An isoleucine on a short helix of the nucleoside diphosphate kinase regulator, with an aspartate beside it, marks the site addressed by this 78-residue helical minibinder. All structures and outcomes described here are computed, and none comes from experiment.

Target: MTTPRKGALPAITLRSDDFDALDRLVGDLPGSGPAGLLQQELDRAKVCEPKAMPKNVVTLNRWLQYVDDHSPEVRRVQLVLPKDADIDAGRVSILSYVGAGLIGLKEGQSINWPDTSGAARKLTLVKVEDAEAAVG

Starting binder: PSEKELELLKRLFAALAEMAKKTGKYHEPDGPYIYLGAAEVFLLIGDFERFAKYMRKTIEKLNPEERREFEEELKARQ

Co-folded model of the target and the binder:
Amino acid sequence: MTTPRKGALPAITLRSDDFDALDRLVGDLPGSGPAGLLQQELDRAKVCEPKAMPKNVVTLNRWLQYVDDHSPEVRRVQLVLPKDADIDAGRVSILSYVGAGLIGLKEGQSINWPDTSGAARKLTLVKVEDAEAAVG
Amino acid sequence: PSEKELELLKRLFAALAEMAKKTGKYHEPDGPYIYLGAAEVFLLIGDFERFAKYMRKTIEKLNPEERREFEEELKARQ
């Protein structure tokens, strides 16, 4: 599995409550795989108070649209904690490779990111929907 | 799942992940491998009930060709 280099990654911003929730989530998990990648993102993230958080940045529970470079299809998902995940409803776990790669990105940013097979691909954040949807 | 069932499912996971890598089809939105990714997360956090659920969904979605490839990969791992 290839771990992205820190200096090659786009800057990310996490709302402080998301940072705290994700820190608790990964604190008991192995430092490898998607949990390890999410730990890396937490380590390098800029943390922002909720009042200052831009509306065009990916947060937990916001719906977003992204494209990966293997498909022309725009995908619409909501990043959630694992307990709330439901792929058929579009709710994707933050512990997935996709979830860890997209958290904290701003519209228009791209990230080179591995998948479960270890292959790198490019994820591009197209849109963040600024109205928070209820998780359910 | 039972301890024996969990061990079997972990073996099946490894085979499916390798098959996905070899075929390059992990990214297909309507394919079986989207459920494999979900299973991986639940295995990681120790939610073995949901791990088993999504493993079964992955296997149910395999077409006949994919099922034959999966069975070949399992044999190669014995």
């Amino acid at each position: 599995m290839t771990t992205p280099r820190k200096g090659a990654l786009p800057a990310i911003t996490l709302r402080s409550d998301d940072f705290d929730a994700l820190d608790r989530l990964v604190g008991d998990l192995p430092g490898s795989g998607p949990a390890g990648l999410l730990q890396q993102e937490l380590d390098r993230a800029k943390v922002c108070e909720p009042k200052a958080m831009p509306k065009n940045v990916v947060t937990l529970n916001r719906w977003l649209q992204y494209v990966d470079d293997h498909s022309p299809e725009v995908r619409r998902v909501q990043l959630v904690l694992p307990k709330d995940a439901d792929i058929d409803a579009g709710r994707v776990s933050i512990l997935s490779y996709v979830g860890a790669g997209l958290i904290g990105l701003k519209e228009g940013q791209s990230i080179n990111w591995p998948d479960t097979s270890g292959a790198a691909r490019k994820l591009t954040l197209v849109k963040v929907e600024d109205a928070e949807a209820a998780v359910g | 799942p039972s301890e024996k069932e969990l061990e079997l499912l972990k073996r099946l996971f490894a085979a499916l992940a390798e098959m996905a890598k070899k075929t390059g089809k992990y990214h297909e939105p309507d394919g079986p491998y989207i459920y494999l990714g979900a299973a991986e997360v639940f295995l990681l956090i120790g939610d073995f009930e949901r791990f088993a659920k999504y493993m079964r969904k992955t296997i149910e979605k395999l077409n006949p060709e994919e099922r034959r490839e999966f069975e070949e990969e399992l044999k190669a791992r014995q």

Each design is compared with the parent sequence, the best one so far, and mutations always refer to the binder. Ala38Phe/Val41Phe/Phe42Val/Arg50Tyr replaces an alanine resting on target Ile87, a valine against target Pro82, Ser93 and Leu95, a peripheral phenylalanine, and an arginine hydrogen-bonded to the target's Lys83 backbone. Predicted binding is much weaker, and no reliable bound arrangement emerges. The new rings may crowd the interface, although no mutation is isolated.

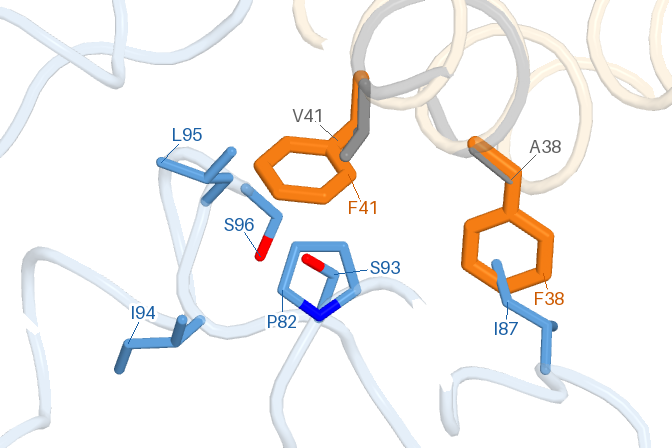
Val41Phe and Ala38Phe overlaid on the parent pose near target Pro82, Ile87 and Leu95, with old side chains gray, new ones orange and target residues blue. In every panel, a dashed line is a polar contact in that particular model; some don't hold up in repeat predictions, and the text doesn't count them.

His27Thr removes a loop histidine that lies against target His70 and hydrogen-bonds to target Asp115 and Arg121. The mutation is predicted to be tolerated, without gain, so the parent sequence stands. A backbone hydrogen bond from Thr27 to target Arg75, and new packing of binder Tyr35 against target Ile87, may offset the lost contacts.

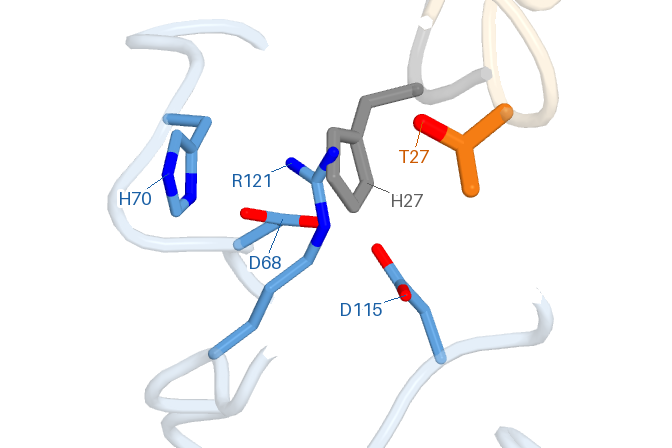
His27Thr beside target His70, Asp115 and Arg121.

Lys21Leu/Tyr26Asn/Phe42Gly/Leu44Trp alters a tyrosine against target Thr116, a leucine against target Pro30, and two marginal residues. The set is predicted to be severely damaging, leaving the binder's placement uncertain. Glycine may loosen the second helix, and tryptophan may be too bulky.

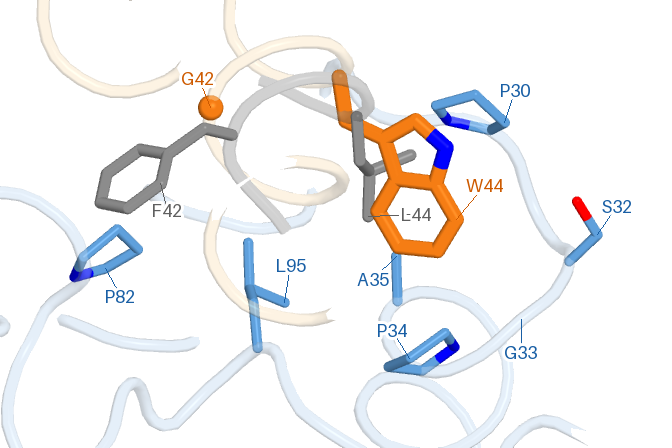
Leu44Trp and Phe42Gly near target Pro30, Pro82 and Leu95.

In Lys21Trp/Tyr35Arg/Glu40Leu/Lys57Gly, the original Tyr35 and Lys57 hold target Asp88 by a hydrogen bond and a salt bridge, while the other two only graze the target. These mutations are predicted to destabilize the complex greatly. No dependable structure results, but losing both partners of the aspartate is a plausible cause.

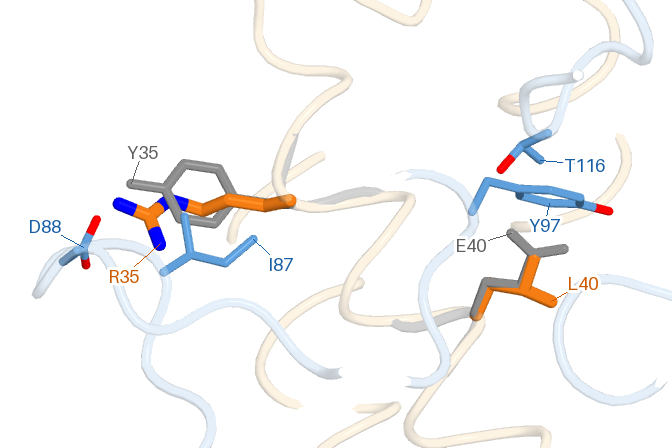
Tyr35Arg and Glu40Leu overlaid on the parent pose near target Ile87, Asp88 and Thr116.

Tyr54Arg changes a third-helix residue that just brushes target Asp86 and Ile87. Predicted binding becomes far weaker, with no well-defined complex. So light a contact hardly explains the loss; the ring may also support the binder's own helices.

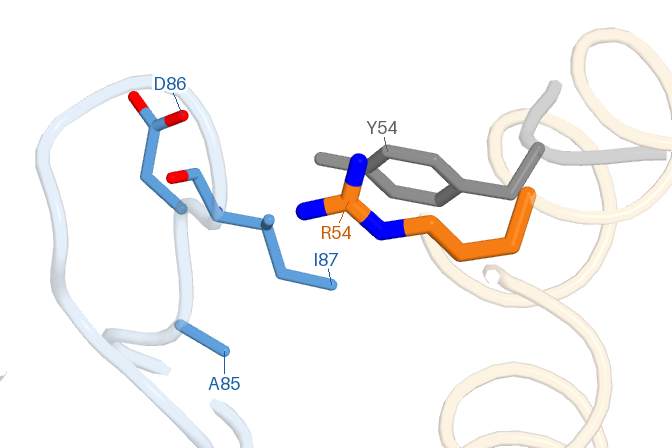
Tyr54Arg beside target Ala85, Asp86 and Ile87.

Glu40Phe/Leu44Phe/Ile45Phe/Lys57Arg replaces a glutamate skirting target Thr116, the aliphatic residues on target Pro30 and Pro82, and the lysine paired with target Asp88. The combination is predicted to be highly damaging, and the binder finds no settled position. Since arginine preserves the charge, the added aromatic bulk is the likelier cause.

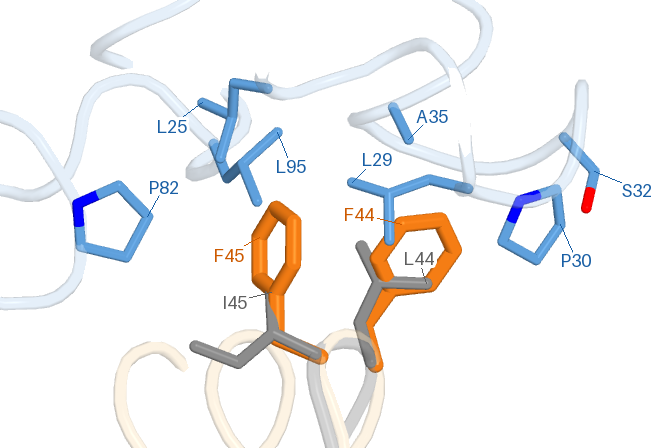
Ile45Phe and Leu44Phe overlaid on the parent pose near target Leu29, Pro30 and Pro82.

Ala38Ile enlarges the side chain facing target Ile87. On its own, it is predicted to destabilize the complex severely. No convincing pose remains, suggesting, as with the earlier phenylalanine, that the helix approaches too closely here to admit a large residue.

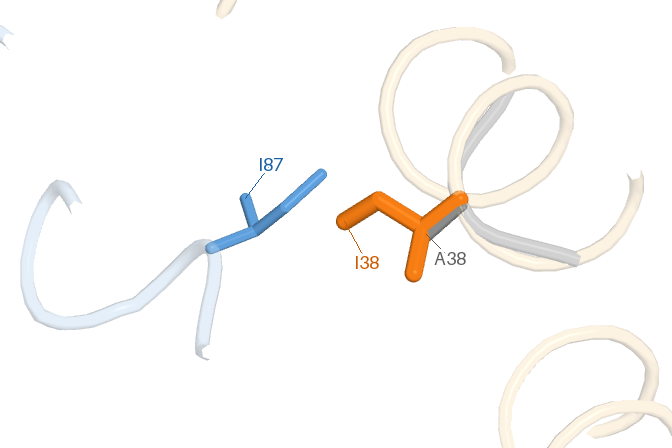
Ala38Ile overlaid on the parent pose beside target Ile87.

Gly24Tyr/Pro29Gln/Ile45Thr/Lys75Arg changes an isoleucine on target Pro82, a proline bordering target Glu73 and Arg75, and two residues without steady contacts. Predicted binding is stronger, and this becomes the parent sequence. Tyr24 reaches lightly toward target Asp115 and Ser117, Gln29 stays peripheral, and Thr45 still meets Pro82. Binder Tyr35 and Tyr54 now close around target Ile87, with Tyr54 hydrogen-bonding to its backbone, while binder Tyr26 and His27 cease packing against target Thr116 and Arg121. Better enclosure of the isoleucine may explain the gain, which cannot be assigned to one mutation.

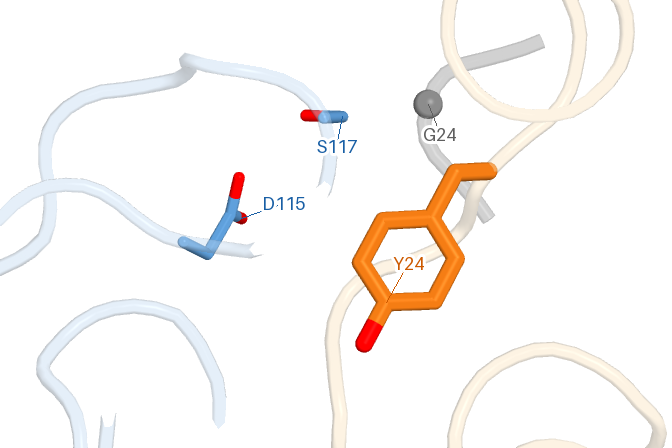
Gly24Tyr beside target Asp115 and Ser117.

Glu28Leu replaces a loop residue that has no lasting contact with the target. Predicted binding is weaker. Leucine makes no steady contact either, but target Ile87 loses its packing with binder Tyr35 and its hydrogen bond from binder Tyr54, so the loop may influence how the helices sit.

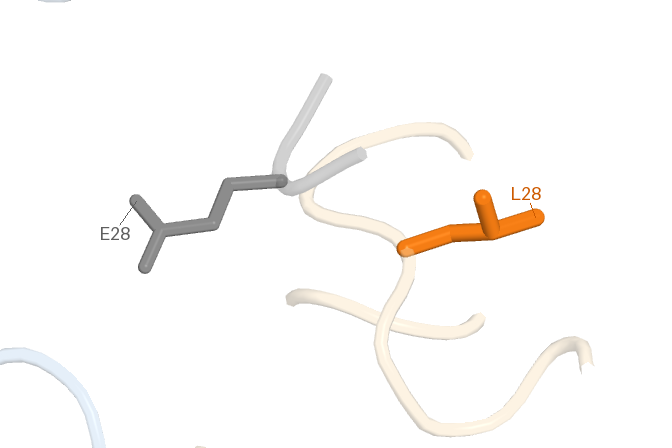
Glu28Leu, with the parent overlaid on the new pose and no target residue close enough to draw.

Glu28Asp/Tyr35Phe/Arg50His/Tyr54Trp shortens that glutamate and replaces the side chains hydrogen-bonded to target Asp88 and the backbones of target Lys83 and Ile87. The design is predicted to be very damaging and yields no trustworthy pose. Loss of the tyrosine hydroxyls and of arginine's reach probably contributes.

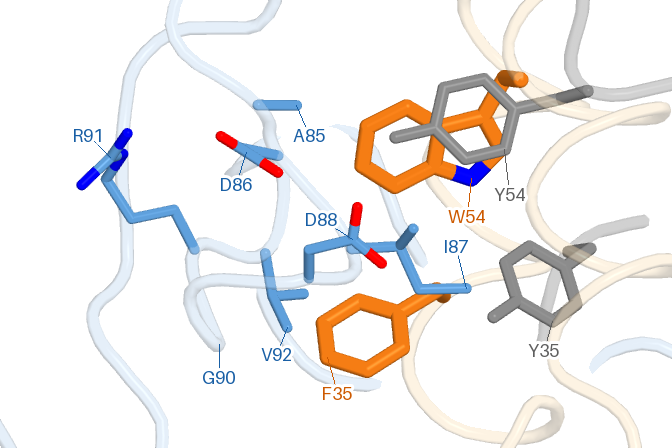
Tyr54Trp and Tyr35Phe near target Asp86, Ile87 and Asp88.

Phe13Leu/His27Trp/Ile34Pro/Ala76Lys changes the histidine against target His70, an isoleucine against target Ile87, and two residues outside the interface. Together they are predicted to be advantageous, and all four enter the parent sequence. The binder shifts: Trp27 lies against target Arg75 and Val92 and hydrogen-bonds to Arg75 through its backbone, while Pro34 retains the Ile87 contact. Binder Tyr24, Lys25 and Tyr26 engage target Asp115, Arg121 and Ser71, respectively, although binder Val41 leaves target Ser96. The broad indole may anchor the loop, and proline may suit the beginning of a helix, but their effects are not separated.

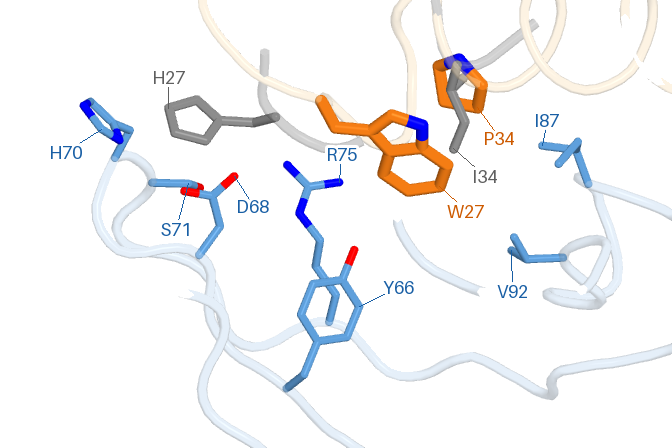
His27Trp and Ile34Pro near target His70, Arg75, Ile87 and Val92.

Leu62Ala trims a loop residue with no persistent target contact. The mutation is predicted to destabilize the complex sharply, leaving no reliable placement. Interface contacts offer no explanation; the leucine may help hold the binder's fold together.

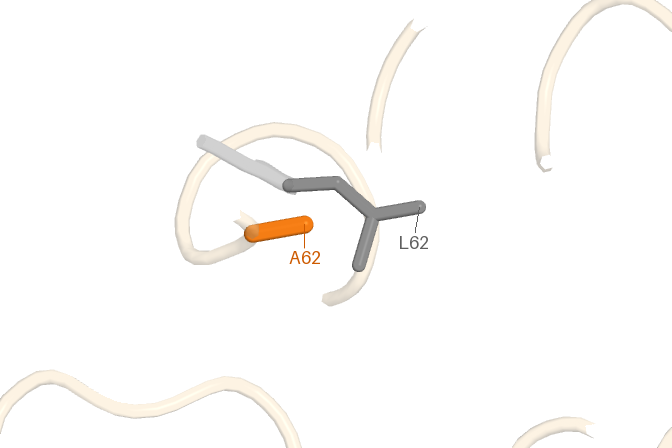
Leu62Ala overlaid on the parent pose, with no target residue close enough to draw.

Ala20Asp/Tyr24Pro/Pro34Glu/Phe42Tyr alters an alanine grazing target Thr116, the tyrosine on target Asp115 and Ser117, the proline on target Ile87, and a phenylalanine now against target Ala85. Predicted binding is far weaker, and the complex is poorly defined. A charge beside the nonpolar isoleucine could be costly, as could proline's constraint at position 24.

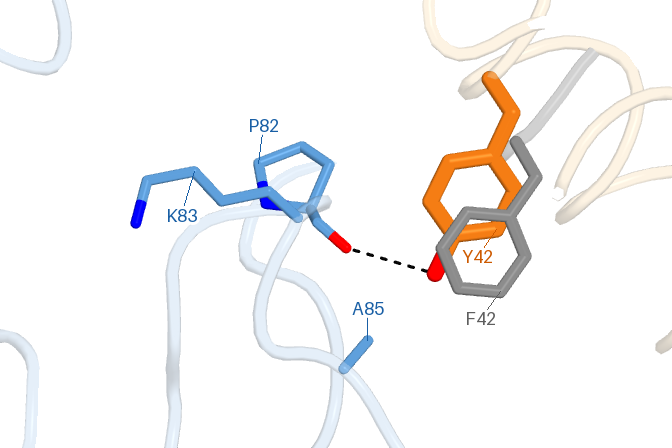
Phe42Tyr beside target Pro82, Lys83 and Ala85.

Lys25Arg/Glu28Gly/Gln29Arg/Tyr35His replaces the lysine whose backbone bonds to target Arg121, two residues bordering target Arg75, and the tyrosine on target Ile87 and Asp88. The set is predicted to be strongly damaging. His35 keeps the Asp88 hydrogen bond, and binder Tyr24 gains bonds to target Asp115 and Arg121. However, the backbone bond at position 25 disappears, and target Arg75 loses its packing with binder Trp27 while facing the new Arg29. Repulsion between these arginines may contribute.

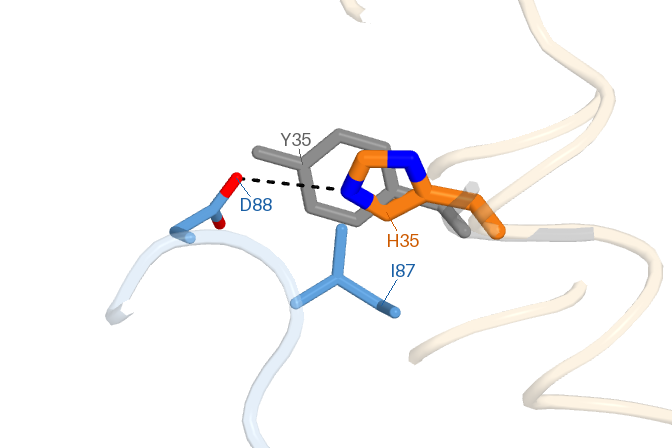
Tyr35His beside target Ile87 and Asp88.

Tyr24Gly/Trp27Tyr/Glu28Asp/Tyr54Phe changes the loop rings resting on target Asp115, Ser117, Arg75 and Val92, the peripheral glutamate, and the tyrosine bonded to target Ile87. Much weaker binding is predicted, without a credible pose. Reduced aromatic surface in the loop and the missing hydroxyl at position 54 are both possible causes.

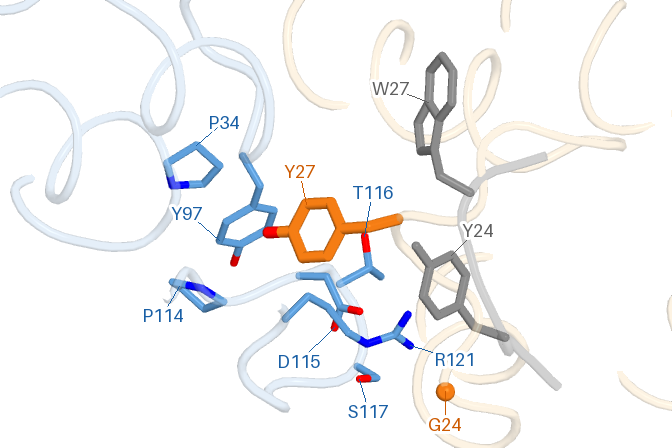
Trp27Tyr and Tyr24Gly overlaid on the parent pose near target Asp115, Ser117 and Arg121.

Tyr26Ala/Glu28Phe/Gln29Arg/Tyr35Phe affects the tyrosine on target Ser71, the pair bordering target Arg75, and the tyrosine bonded to target Asp88. It is predicted to destabilize the complex markedly, and the new contacts cannot be established. Phenylalanine cannot donate the hydrogen bond to Asp88, and Arg29 may again repel target Arg75.

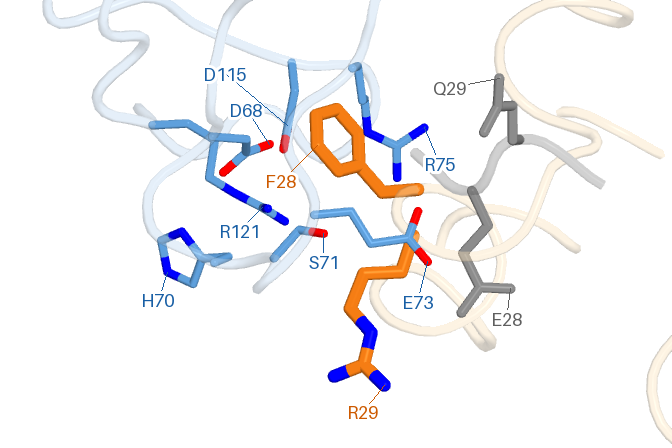
Glu28Phe and Gln29Arg overlaid on the parent pose near target Ser71, Glu73 and Arg75.

Leu8Glu places a charge in the first helix, at a position without steady target contact. The mutation is predicted to be advantageous and joins the parent sequence. Glutamate also stays clear of the target, so contacts do not explain the gain; it may suit the binder's own surface better.

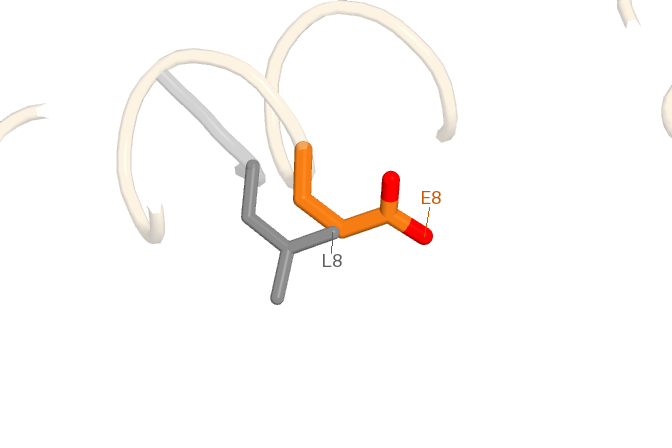
Leu8Glu, with no target residue close enough to draw.

Tyr26Gln/Trp27Tyr/Tyr35Leu/Arg50Trp replaces the tyrosine on target Ser71, the tryptophan on target Arg75, Val92 and Val98, and the hydrogen-bond donors to target Asp88 and the Lys83 backbone. Predicted binding is much weaker, and no clear arrangement survives, probably because several parts of the interface are disturbed at once.

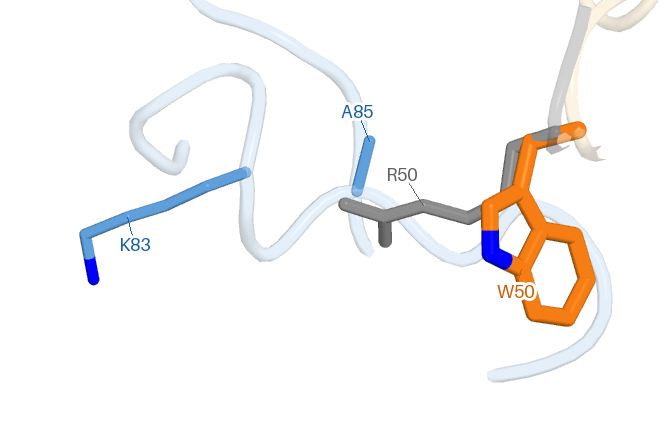
Arg50Trp overlaid on the parent pose near target Lys83 and Ala85.

The best design overall carries Leu8Glu/Phe13Leu/Gly24Tyr/His27Trp/Pro29Gln/Ile34Pro/Ile45Thr/Lys75Arg/Ala76Lys. Its predicted binding is far stronger than that of the starting binder, and its interface is modelled with confidence.

Final binder: PSEKELEELKRLLAALAEMAKKTYKYWEQDGPYPYLGAAEVFLLTGDFERFAKYMRKTIEKLNPEERREFEEELRKRQ

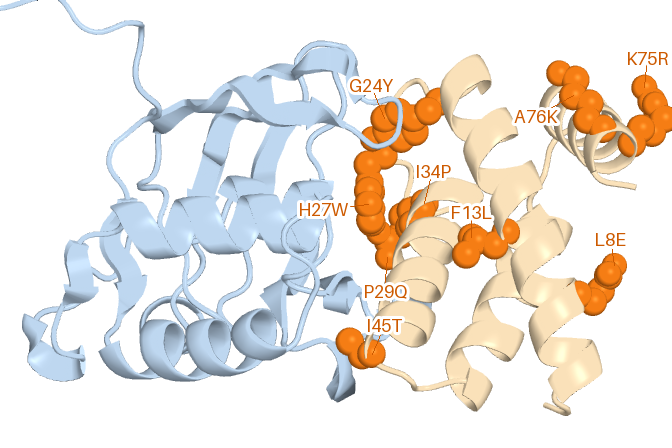
The final complex, with the target pale blue, the binder pale orange and side chains that differ from the start as orange spheres.

The predictions favor a binder that surrounds target Ile87 and supplies polar partners for target Asp88. Compact Pro34 and Ala38 sit against the isoleucine, flanked by Tyr35 and Tyr54, while Gln29 and Tyr54 hydrogen-bond to its backbone. The Tyr35 hydroxyl and the Lys57 charge serve the aspartate, and Arg50 reaches the target's Lys83 backbone. Single mutations support Ala38 and Tyr54 most directly; evidence for the others comes from contacts and combined changes.

On one side, modestly sized Val41, Leu44 and Thr45 cover the largely nonpolar target patch of Leu29, Pro30, Pro82 and Leu95. On the other, the favored loop is aromatic, with Trp27 against target Arg75, Val92 and Val98, Tyr24 against target Asp115 and Thr116, and Tyr26 against target Ser71. The predictions argue against bulk at binder position 38, arginine at 54, leucine at 28 and trimming Leu62 to alanine. Less certainly, they disfavor large rings at 41, 44 and 45, positive charge at 29, and replacement of Tyr35.